Substitutions in a nanobody against an actinomycete DNA-binding protein

The surface this nanobody covers is mostly helical, with exposed leucine, isoleucine and valine side chains bordered by acidic residues, a histidine and the loop at the start of the chain. It belongs to a DNA-binding protein from Actinomycetes, possibly just one domain of it. All structures and outcomes here are computed, so any preference reflects a predicted interface and no measured affinity.

Target sequence: MDPLLTVEEAADLLHTSVRFVRRLIAERRVEFVKVGRHVRITESALIAFVLAGTVAPITIPKQRRAA

Starting nanobody: QVQLQESGGGLVAAGGSLRLSCAASGNISRMTALGWYRQAPGKERELVASIFFFSVTNYADSVKGRFTISRDNAKNTVYLAMASLKPEDTAVYYCAATRRLYGKPVLTDESDYDYWGQGTQVTVSS

Structure prediction before any mutation:
């Protein structure tokens, strides 16, 4: 089971405000779950949000490994 | 500012078990990643295990299936449960943590971690 994070826990991990996280939810920019009248974000959804926002630098590929 | 202090090291026979603890002076629930590193004499420090966010774990191939990393946010403590210990596991073990948010969910480079403990010695005798 994927941990369910409160908005405060998500804000703590992102180093943002609770208001910012609530805005992400309101704008549907992060997947969330309703538990009764409470909103929660799964850990996987938060990770996906972070990865989706990543802007990679232009790099030379280094991942070719001899097997 | 967070201080980390390891404990639980010692001398143990091959095949034995130990559990290392890492007590934090600050709130670890805000740490984006926590990890255990080890350094054997004359070798570079290497990652043993890491937790990204609350539950995404990663392990060095040499310890998979034998070691388990965990965190207890209520106690501000990180653990490393070590089983089936081998003489090759002999090293100083360091706890590491960071608050920085990276665009990758696996943090294996030492430079990814901002806070380090002073280390605890684990010696596995044959």
């Amino acid at each position: 089971m994927d941990p369910l994070l409160t908005v405060e826990e998500a804000a703590d991990l992102l180093h943002t405000s609770v208001r910012f996280v609530r805005r992400l939810i309101a704008e549907r920019r992060v997947e969330f779950v309703k538990v009764g009248r409470h909103v929660r974000i799964t850990e996987s959804a938060l990770i996906a949000f972070v990865l989706a926002g990543t802007v990679a630098p232009i790099t030379i590929p280094k991942q070719r490994r001899a097997a | 500012q967070v201080q980390l202090q390891e404990s639980g090291g010692g001398l143990v026979a091959a095949g034995g078990s130990l559990r290392l603890s890492c007590a934090a002076s600050g709130n670890i629930s805000r740490m984006t990643a926590l990890g255990w590193y080890r350094q054997a004499p004359g070798k570079e420090r290497e990652l043993v295990a890491s937790i990204f966010f609350f539950s995404v774990t990663n392990y060095a191939d040499s310890v998979k299936g034998r070691f388990t990393i965990s965190r207890d946010n209520a106690k501000n403590t990180v653990y490393l449960a070590m089983a089936s210990l081998k003489p090759e596991d002999t090293a100083v073990y360091y706890c590491a943590a960071t608050r920085r948010l990276y665009g990758k969910p696996v943090l294996t480079d030492e430079s990814d971690y901002d806070y380090w403990g002073q280390g605890t010695q684990v010696t596995v005798s044959s």

Numbering runs sequentially along each chain, without an antibody numbering scheme. Substitutions are always in the nanobody, and each round is made on and compared with the baseline, meaning the best design so far.

Round 1 is T32S/S55E. Thr32 in CDR1 only grazes the target's Leu13 and His15, while Ser55 in CDR2 rests against target Pro3 and hydrogen bonds to target Glu43, including through the backbone. The pair is disfavored by the calculation and dropped. The variant cannot be placed reliably on the target. A longer, acidic side chain beside Glu43 is a plausible problem, but T32S may contribute too.

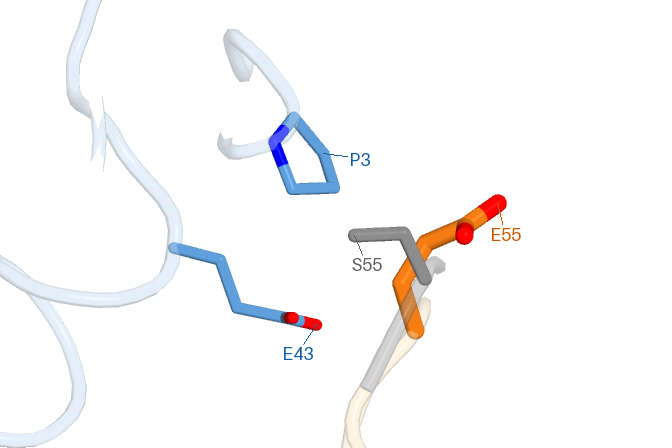
S55E near target Pro3 and Glu43, with the old side chain in gray, the new one in orange and target residues in blue. These views use one predicted model apiece and draw its polar contacts as dashes; only those that persist from model to model count as bonds in the text.

Round 2 tries V56N/Y102H. Val56 in CDR2 brushes the target's Glu43 and Ile47, and Tyr102 in CDR3 brushes its Val50. The calculation has no real preference, so the baseline stays. Asn56 lies against target Ile47, and His102 remains at the fringe of target Val50. Both positions seem peripheral enough to tolerate these polar replacements.

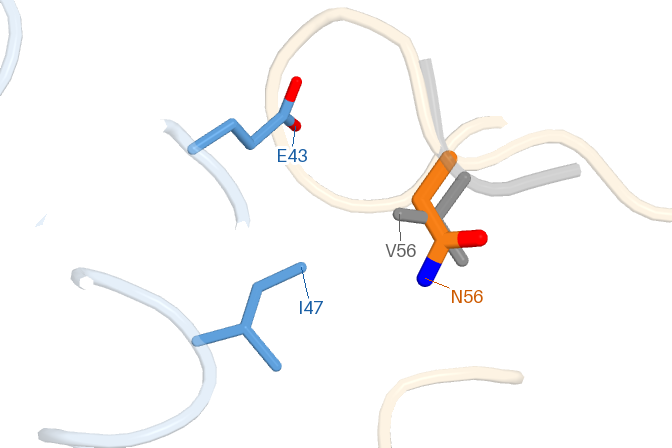
V56N with the target's Glu43 and Ile47.

Round 3 is R30I, replacing a CDR1 arginine that leans on the target's Asp12 and forms a salt bridge with it. The result is about level with the baseline and is not kept. Ile30 still touches Asp12 but has no charge to pair with it. The salt bridge apparently adds little, perhaps because water competes well for charges at the edge of an interface.

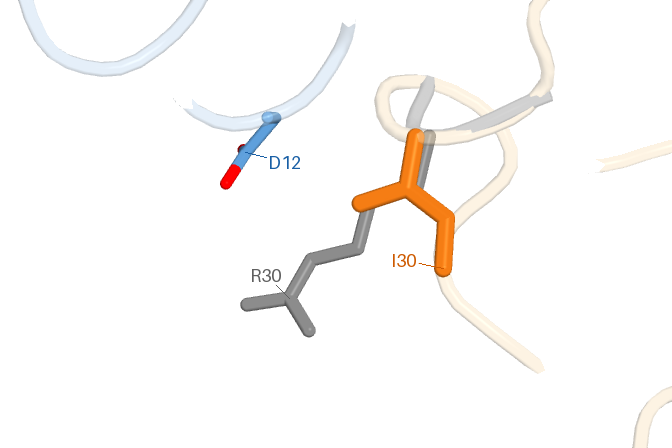
R30I beside target Asp12.

Round 4 takes the same arginine, with its salt bridge to target Asp12, and makes R30K. This is neither favored nor disfavored, and Arg30 stays. Lys30 contacts Asp12 without a salt bridge in the model, despite its positive charge. As with isoleucine, simple contact seems to be enough.

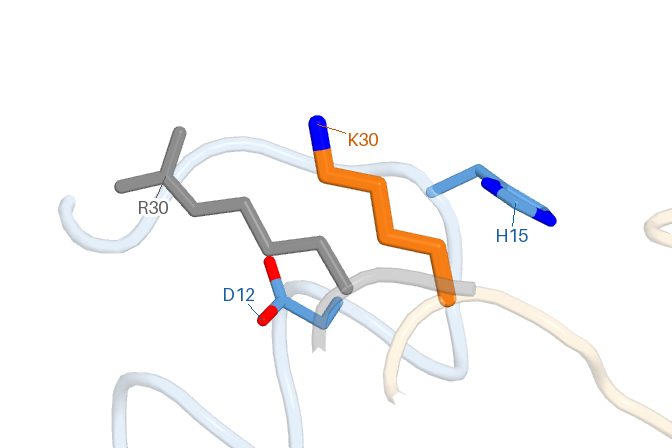
R30K with target Asp12 and His15.

Round 5 combines R30H/S55T/Y102K/G103R. Arg30 pairs with the target's Asp12, Ser55 meets its Pro3 and Glu43, and in CDR3 Tyr102 skims its Val50 while Gly103 skims its Leu51 and Thr54. The calculation puts the set roughly even with the baseline, which is retained. The variant's placement is uncertain, however, so the tie is weak evidence that any of these substitutions is tolerated.

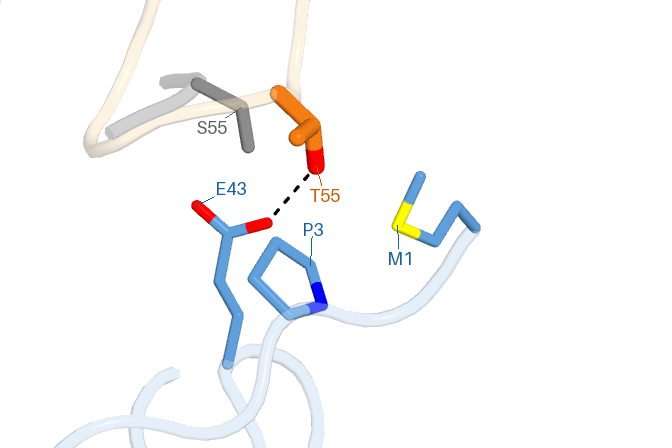
S55T among the target's Met1, Pro3 and Glu43.

Round 6 is F54Y/G103Q. Phe54 in CDR2 lies across the target's Leu5, Glu9 and Leu13 and makes a backbone hydrogen bond with its Glu43. Gly103 has only glancing contact with target Leu51 and Thr54. This pair is favored by the calculation and becomes the baseline. Tyr54 preserves the phenylalanine's contacts, and Gln103 adds a hydrogen bond to the backbone of target Val50. That bond could help, and tyrosine may suit a patch that is part greasy and part acidic, but the two effects cannot be separated.

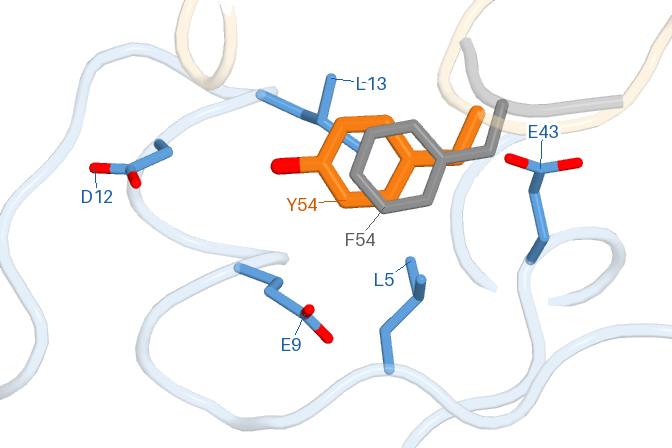
F54Y against target Leu5, Glu9, Asp12, Leu13 and Glu43.

Round 7 makes Y54A/K104H. Tyr54 covers the target's Leu5, Glu9 and Leu13, with its backbone bond to target Glu43, and Lys104 in CDR3 just reaches target Leu51. The calculation strongly disfavors the pair, and it is discarded. No dependable binding geometry emerges. Alanine is too small to cover the leucines as a ring does, which makes it the likelier cause, although K104H is not tested separately.

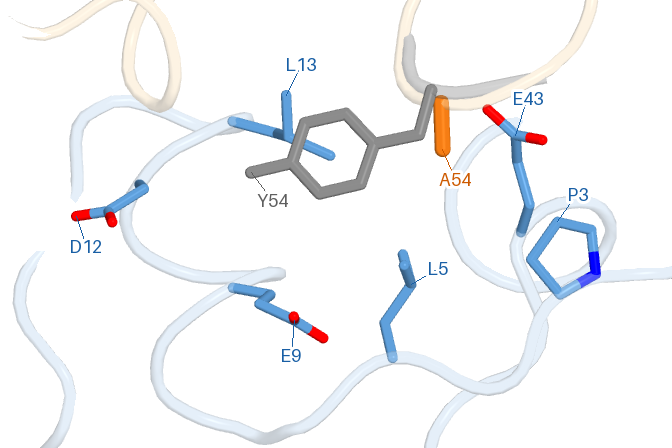
Y54A with the target's Pro3, Leu5, Glu9, Asp12, Leu13 and Glu43.

Round 8 is R99T. Arg99 in CDR3 sits against the target's His15 and makes a backbone hydrogen bond with it. The outcome is essentially unchanged, so the baseline keeps arginine. Thr99 maintains both interactions, which suggests that they do not need a long, charged side chain.

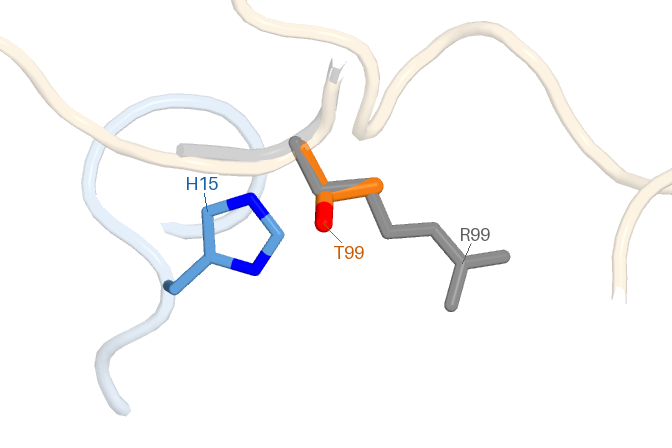
R99T next to target His15.

Round 9 tests F53Y/V56Q. Phe53 in CDR2 nestles among the target's Leu13, Glu43, Leu46 and Ile47, with Val56 lightly touching Glu43 and Ile47. The variant is disfavored and set aside. Tyr53 loses contact with target Leu46, and although Gln56 now meets target Ile47, the nanobody's Phe52 no longer does. A hydroxyl may be awkward in this largely nonpolar hollow, or the glutamine may displace Phe52.

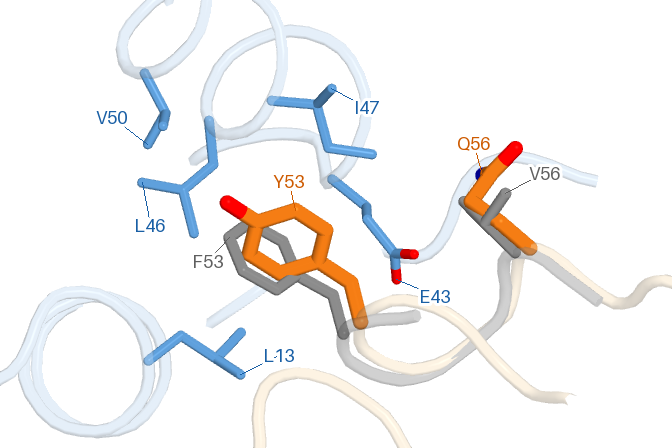
F53Y/V56Q with target Leu13, Glu43, Leu46, Ile47 and Val50.

Round 10 is S55R alone, replacing the serine that touches the target's Pro3 and hydrogen bonds to its Glu43. The calculation disfavors it, and Ser55 remains. The model cannot settle on a trustworthy complex, even though arginine might be expected to pair with glutamate. Since the variant with Glu55 also fell behind and the one with Thr55 tied, albeit doubtfully, small size and a hydroxyl probably matter more here than charge.

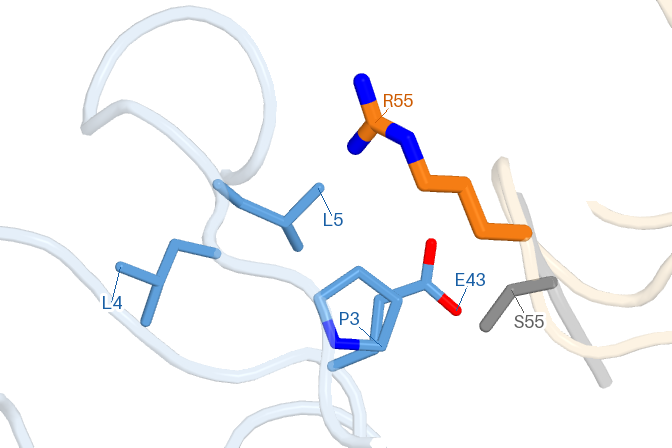
S55R near the target's Pro3, Leu4, Leu5 and Glu43.

Round 11 makes Y54D, in the residue whose ring spans target Leu5, Glu9 and Leu13. It is heavily disfavored by the calculation and goes no further. There is no reliable pose to inspect, but this single substitution shows that the position matters to the prediction. Like alanine, aspartate probably leaves the leucines uncovered, and it also brings a negative charge near the target's Glu9 and Glu43.

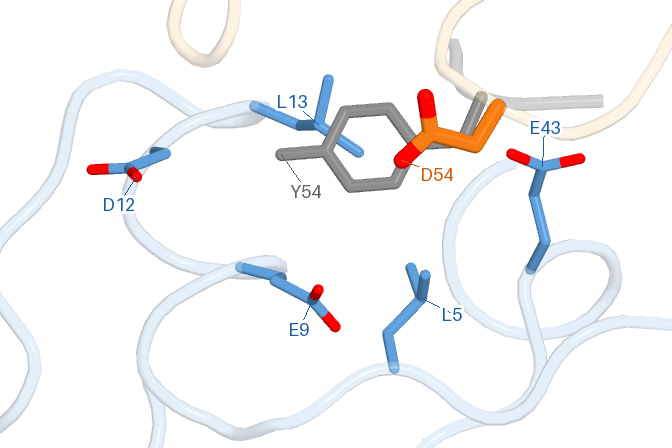
Y54D laid onto the baseline pose, with target Leu5, Glu9, Asp12, Leu13 and Glu43.

Round 12 is F53N/Y54W/R99P/Q103F. Phe53 and Tyr54 occupy the neighboring patches around the target's Leu13, Arg99 has its backbone bond with target His15, and Gln103 bonds to the backbone of target Val50. The set is disfavored by a wide margin and abandoned. Its position on the target is unresolved. Asparagine gives up a hydrophobic ring, tryptophan adds bulk, proline constrains the backbone and phenylalanine has no side-chain hydrogen bond donor, so no one substitution can be blamed.

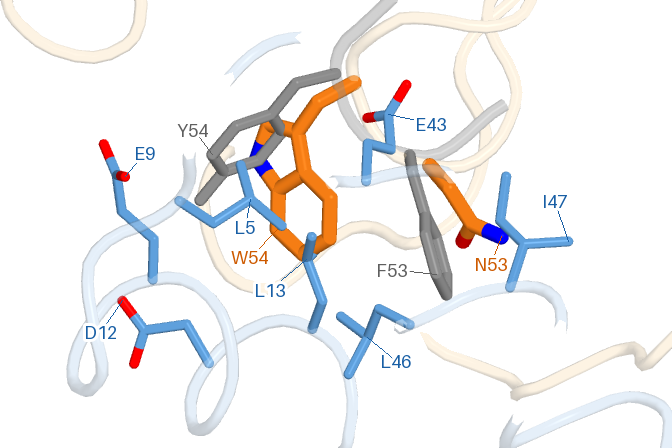
Y54W/F53N laid onto the baseline pose, with target Leu5, Glu9, Asp12, Leu13, Glu43, Leu46 and Ile47.

Round 13 brings N27S/Q103P/P105I/V106D. Gln103 hydrogen bonds to the backbone of the target's Val50, while Asn27 in CDR1 and Pro105 and Val106 in CDR3 have no lasting contact with the target. The calculation favors this combination, and all four substitutions enter the baseline. Pro103 gives up the hydrogen bond and only brushes target Leu51, Ile105 grazes target Ile47 and Leu51, and Ser27 and Asp106 stay clear. These contacts hardly explain the gain. Moving the proline may reshape CDR3, and the Gln103 bond is evidently dispensable in this setting.

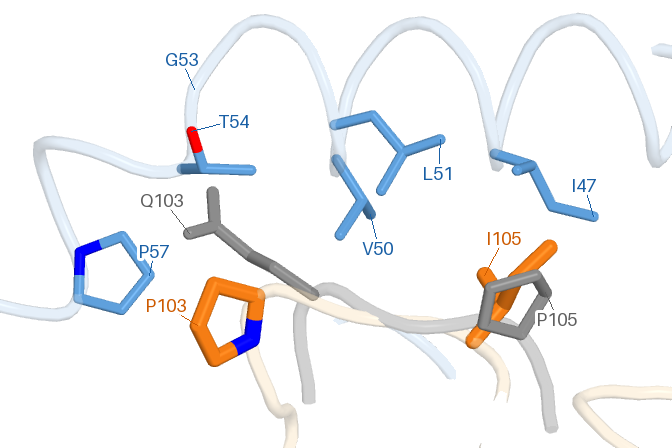
Q103P/P105I with the target's Ile47, Val50, Leu51, Gly53, Thr54 and Pro57.

Round 14 applies R99T to this baseline, where Arg99 still contacts the target's His15 and makes the backbone hydrogen bond. The substitution is favored and carried forward. Thr99 makes the same contacts as arginine, so they do not account for the improvement. Because the same substitution was neutral in round 8, its effect seems to depend on context, possibly the altered CDR3.

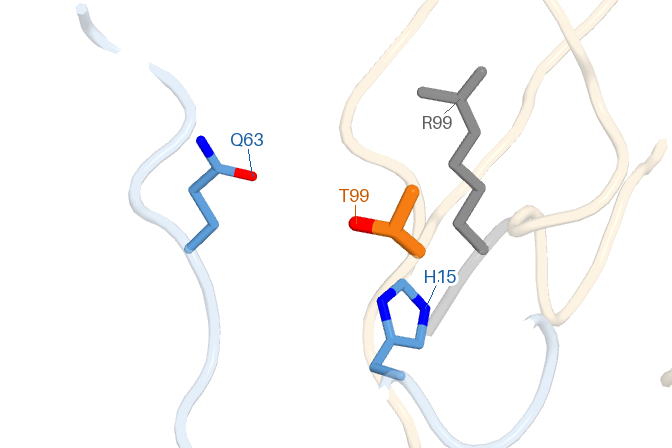
R99T with target His15 and Gln63.

Round 15 is R30N/F53P/Y102D/D114E. In the current baseline Arg30 touches the target's Asp12 and His15 and hydrogen bonds to His15, including through the backbone. Phe53 fills its hollow, Tyr102 skims target Val50, and Asp114 in CDR3 makes no regular contact. The calculation comes down strongly against the set, leaving the baseline intact. No credible pose results. F53P is a natural suspect because it removes the ring and restricts the CDR2 backbone, but the other substitutions are not cleared.

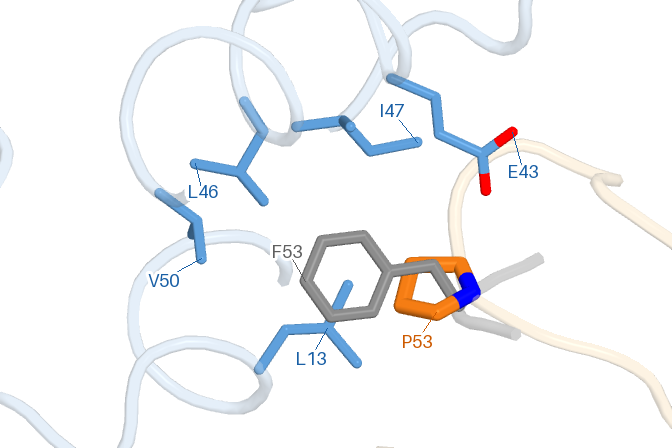
F53P laid onto the baseline pose, with target Leu13, Glu43, Leu46, Ile47 and Val50.

Round 16 pairs F53Y/Y115D. Phe53 contacts the target's Leu13, Glu43, Leu46 and Ile47, whereas Tyr115 in CDR3 has no consistent contact. This variant is sharply disfavored and is not adopted. Tyr53 reaches the same target residues, but the nanobody shifts and its Leu101 loses contact with target Val50. The hydroxyl may force an adjustment, or Tyr115 may normally support CDR3 from within the nanobody. Both variants containing Tyr53 fall behind, though neither isolates it.

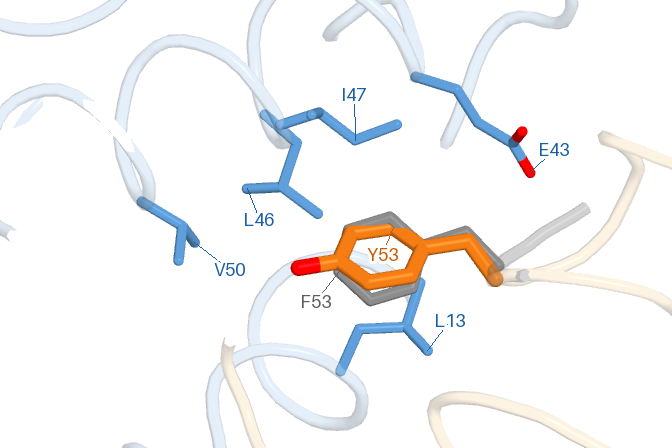
F53Y among target Leu13, Glu43, Leu46, Ile47 and Val50.

Round 17 is F53I alone, in that same hollow formed by target Leu13, Glu43, Leu46 and Ile47. It is strongly disfavored by the calculation, so Phe53 stays. Ile53 touches all the same residues, yet the pose moves. Hydrophobicity alone therefore seems insufficient, and the site probably needs the size and flat shape of a phenyl ring.

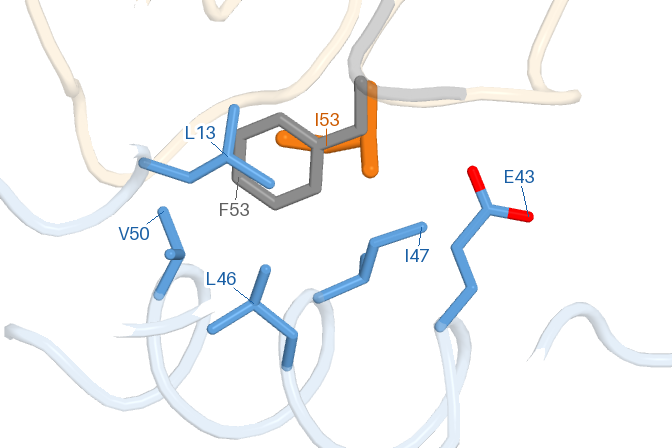
F53I with the target's Leu13, Glu43, Leu46, Ile47 and Val50.

Round 18 makes K104R/L107Y in CDR3. Lys104 lightly touches the target's Leu51, and Leu107 has no persistent contact. The calculation favors the pair, which becomes the baseline. Arg104 still only grazes Leu51 and Tyr107 stays off the target, so the contacts offer no explanation. An effect on loop conformation is possible.

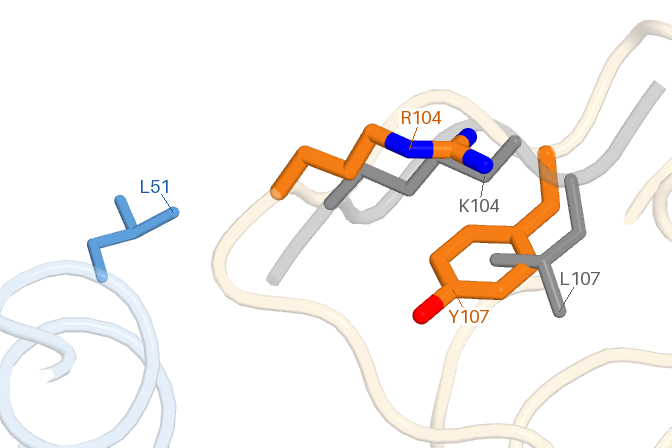
K104R/L107Y with target Leu51.

That baseline is the best design overall, carrying N27S/F54Y/R99T/G103P/K104R/P105I/V106D/L107Y relative to the start. It is strongly favored over the starting nanobody, and its interface is predicted with confidence.

Final nanobody: QVQLQESGGGLVAAGGSLRLSCAASGSISRMTALGWYRQAPGKERELVASIFFYSVTNYADSVKGRFTISRDNAKNTVYLAMASLKPEDTAVYYCAATTRLYPRIDYTDESDYDYWGQGTQVTVSS

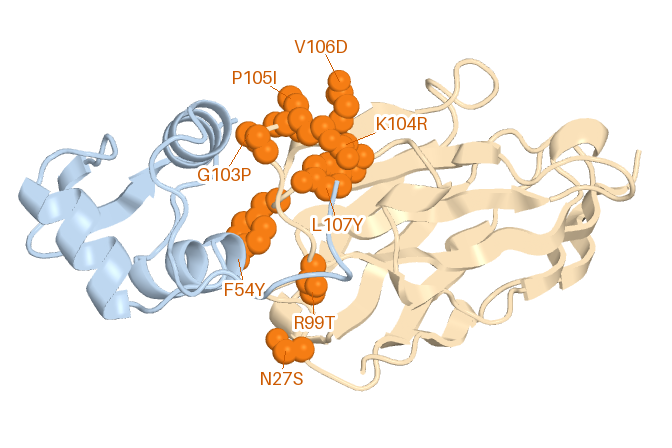
The final complex, with the target in pale blue, the nanobody in pale orange and side chains that differ from the start as orange spheres.

For this target, the predictions favor a binder centered on CDR2. Position 53 does best as phenylalanine, set among the target's Leu13, Glu43, Leu46 and Ile47, with Phe52 alongside covering Ile47. Position 54 wants tyrosine or phenylalanine over target Leu5, Glu9 and Leu13. Position 55 suits a small serine that can hydrogen bond to target Glu43 next to Pro3.

Around that core, the nanobody's Ser29 and Arg30 engage target Asp12 in the final model, with Arg30 also reaching His15, although isoleucine and lysine did about as well at position 30 in the starting design. Thr99 keeps a backbone bond with target His15, and the never-substituted Leu101 covers target Leu14 and Val50. The CDR3 stretch from 103 to 107 is worth varying, since gains came with substitutions there despite little direct contact. The predictions argue against replacing Phe53, even with another hydrophobic residue, against small or acidic residues at 54, and against long, charged side chains at 55.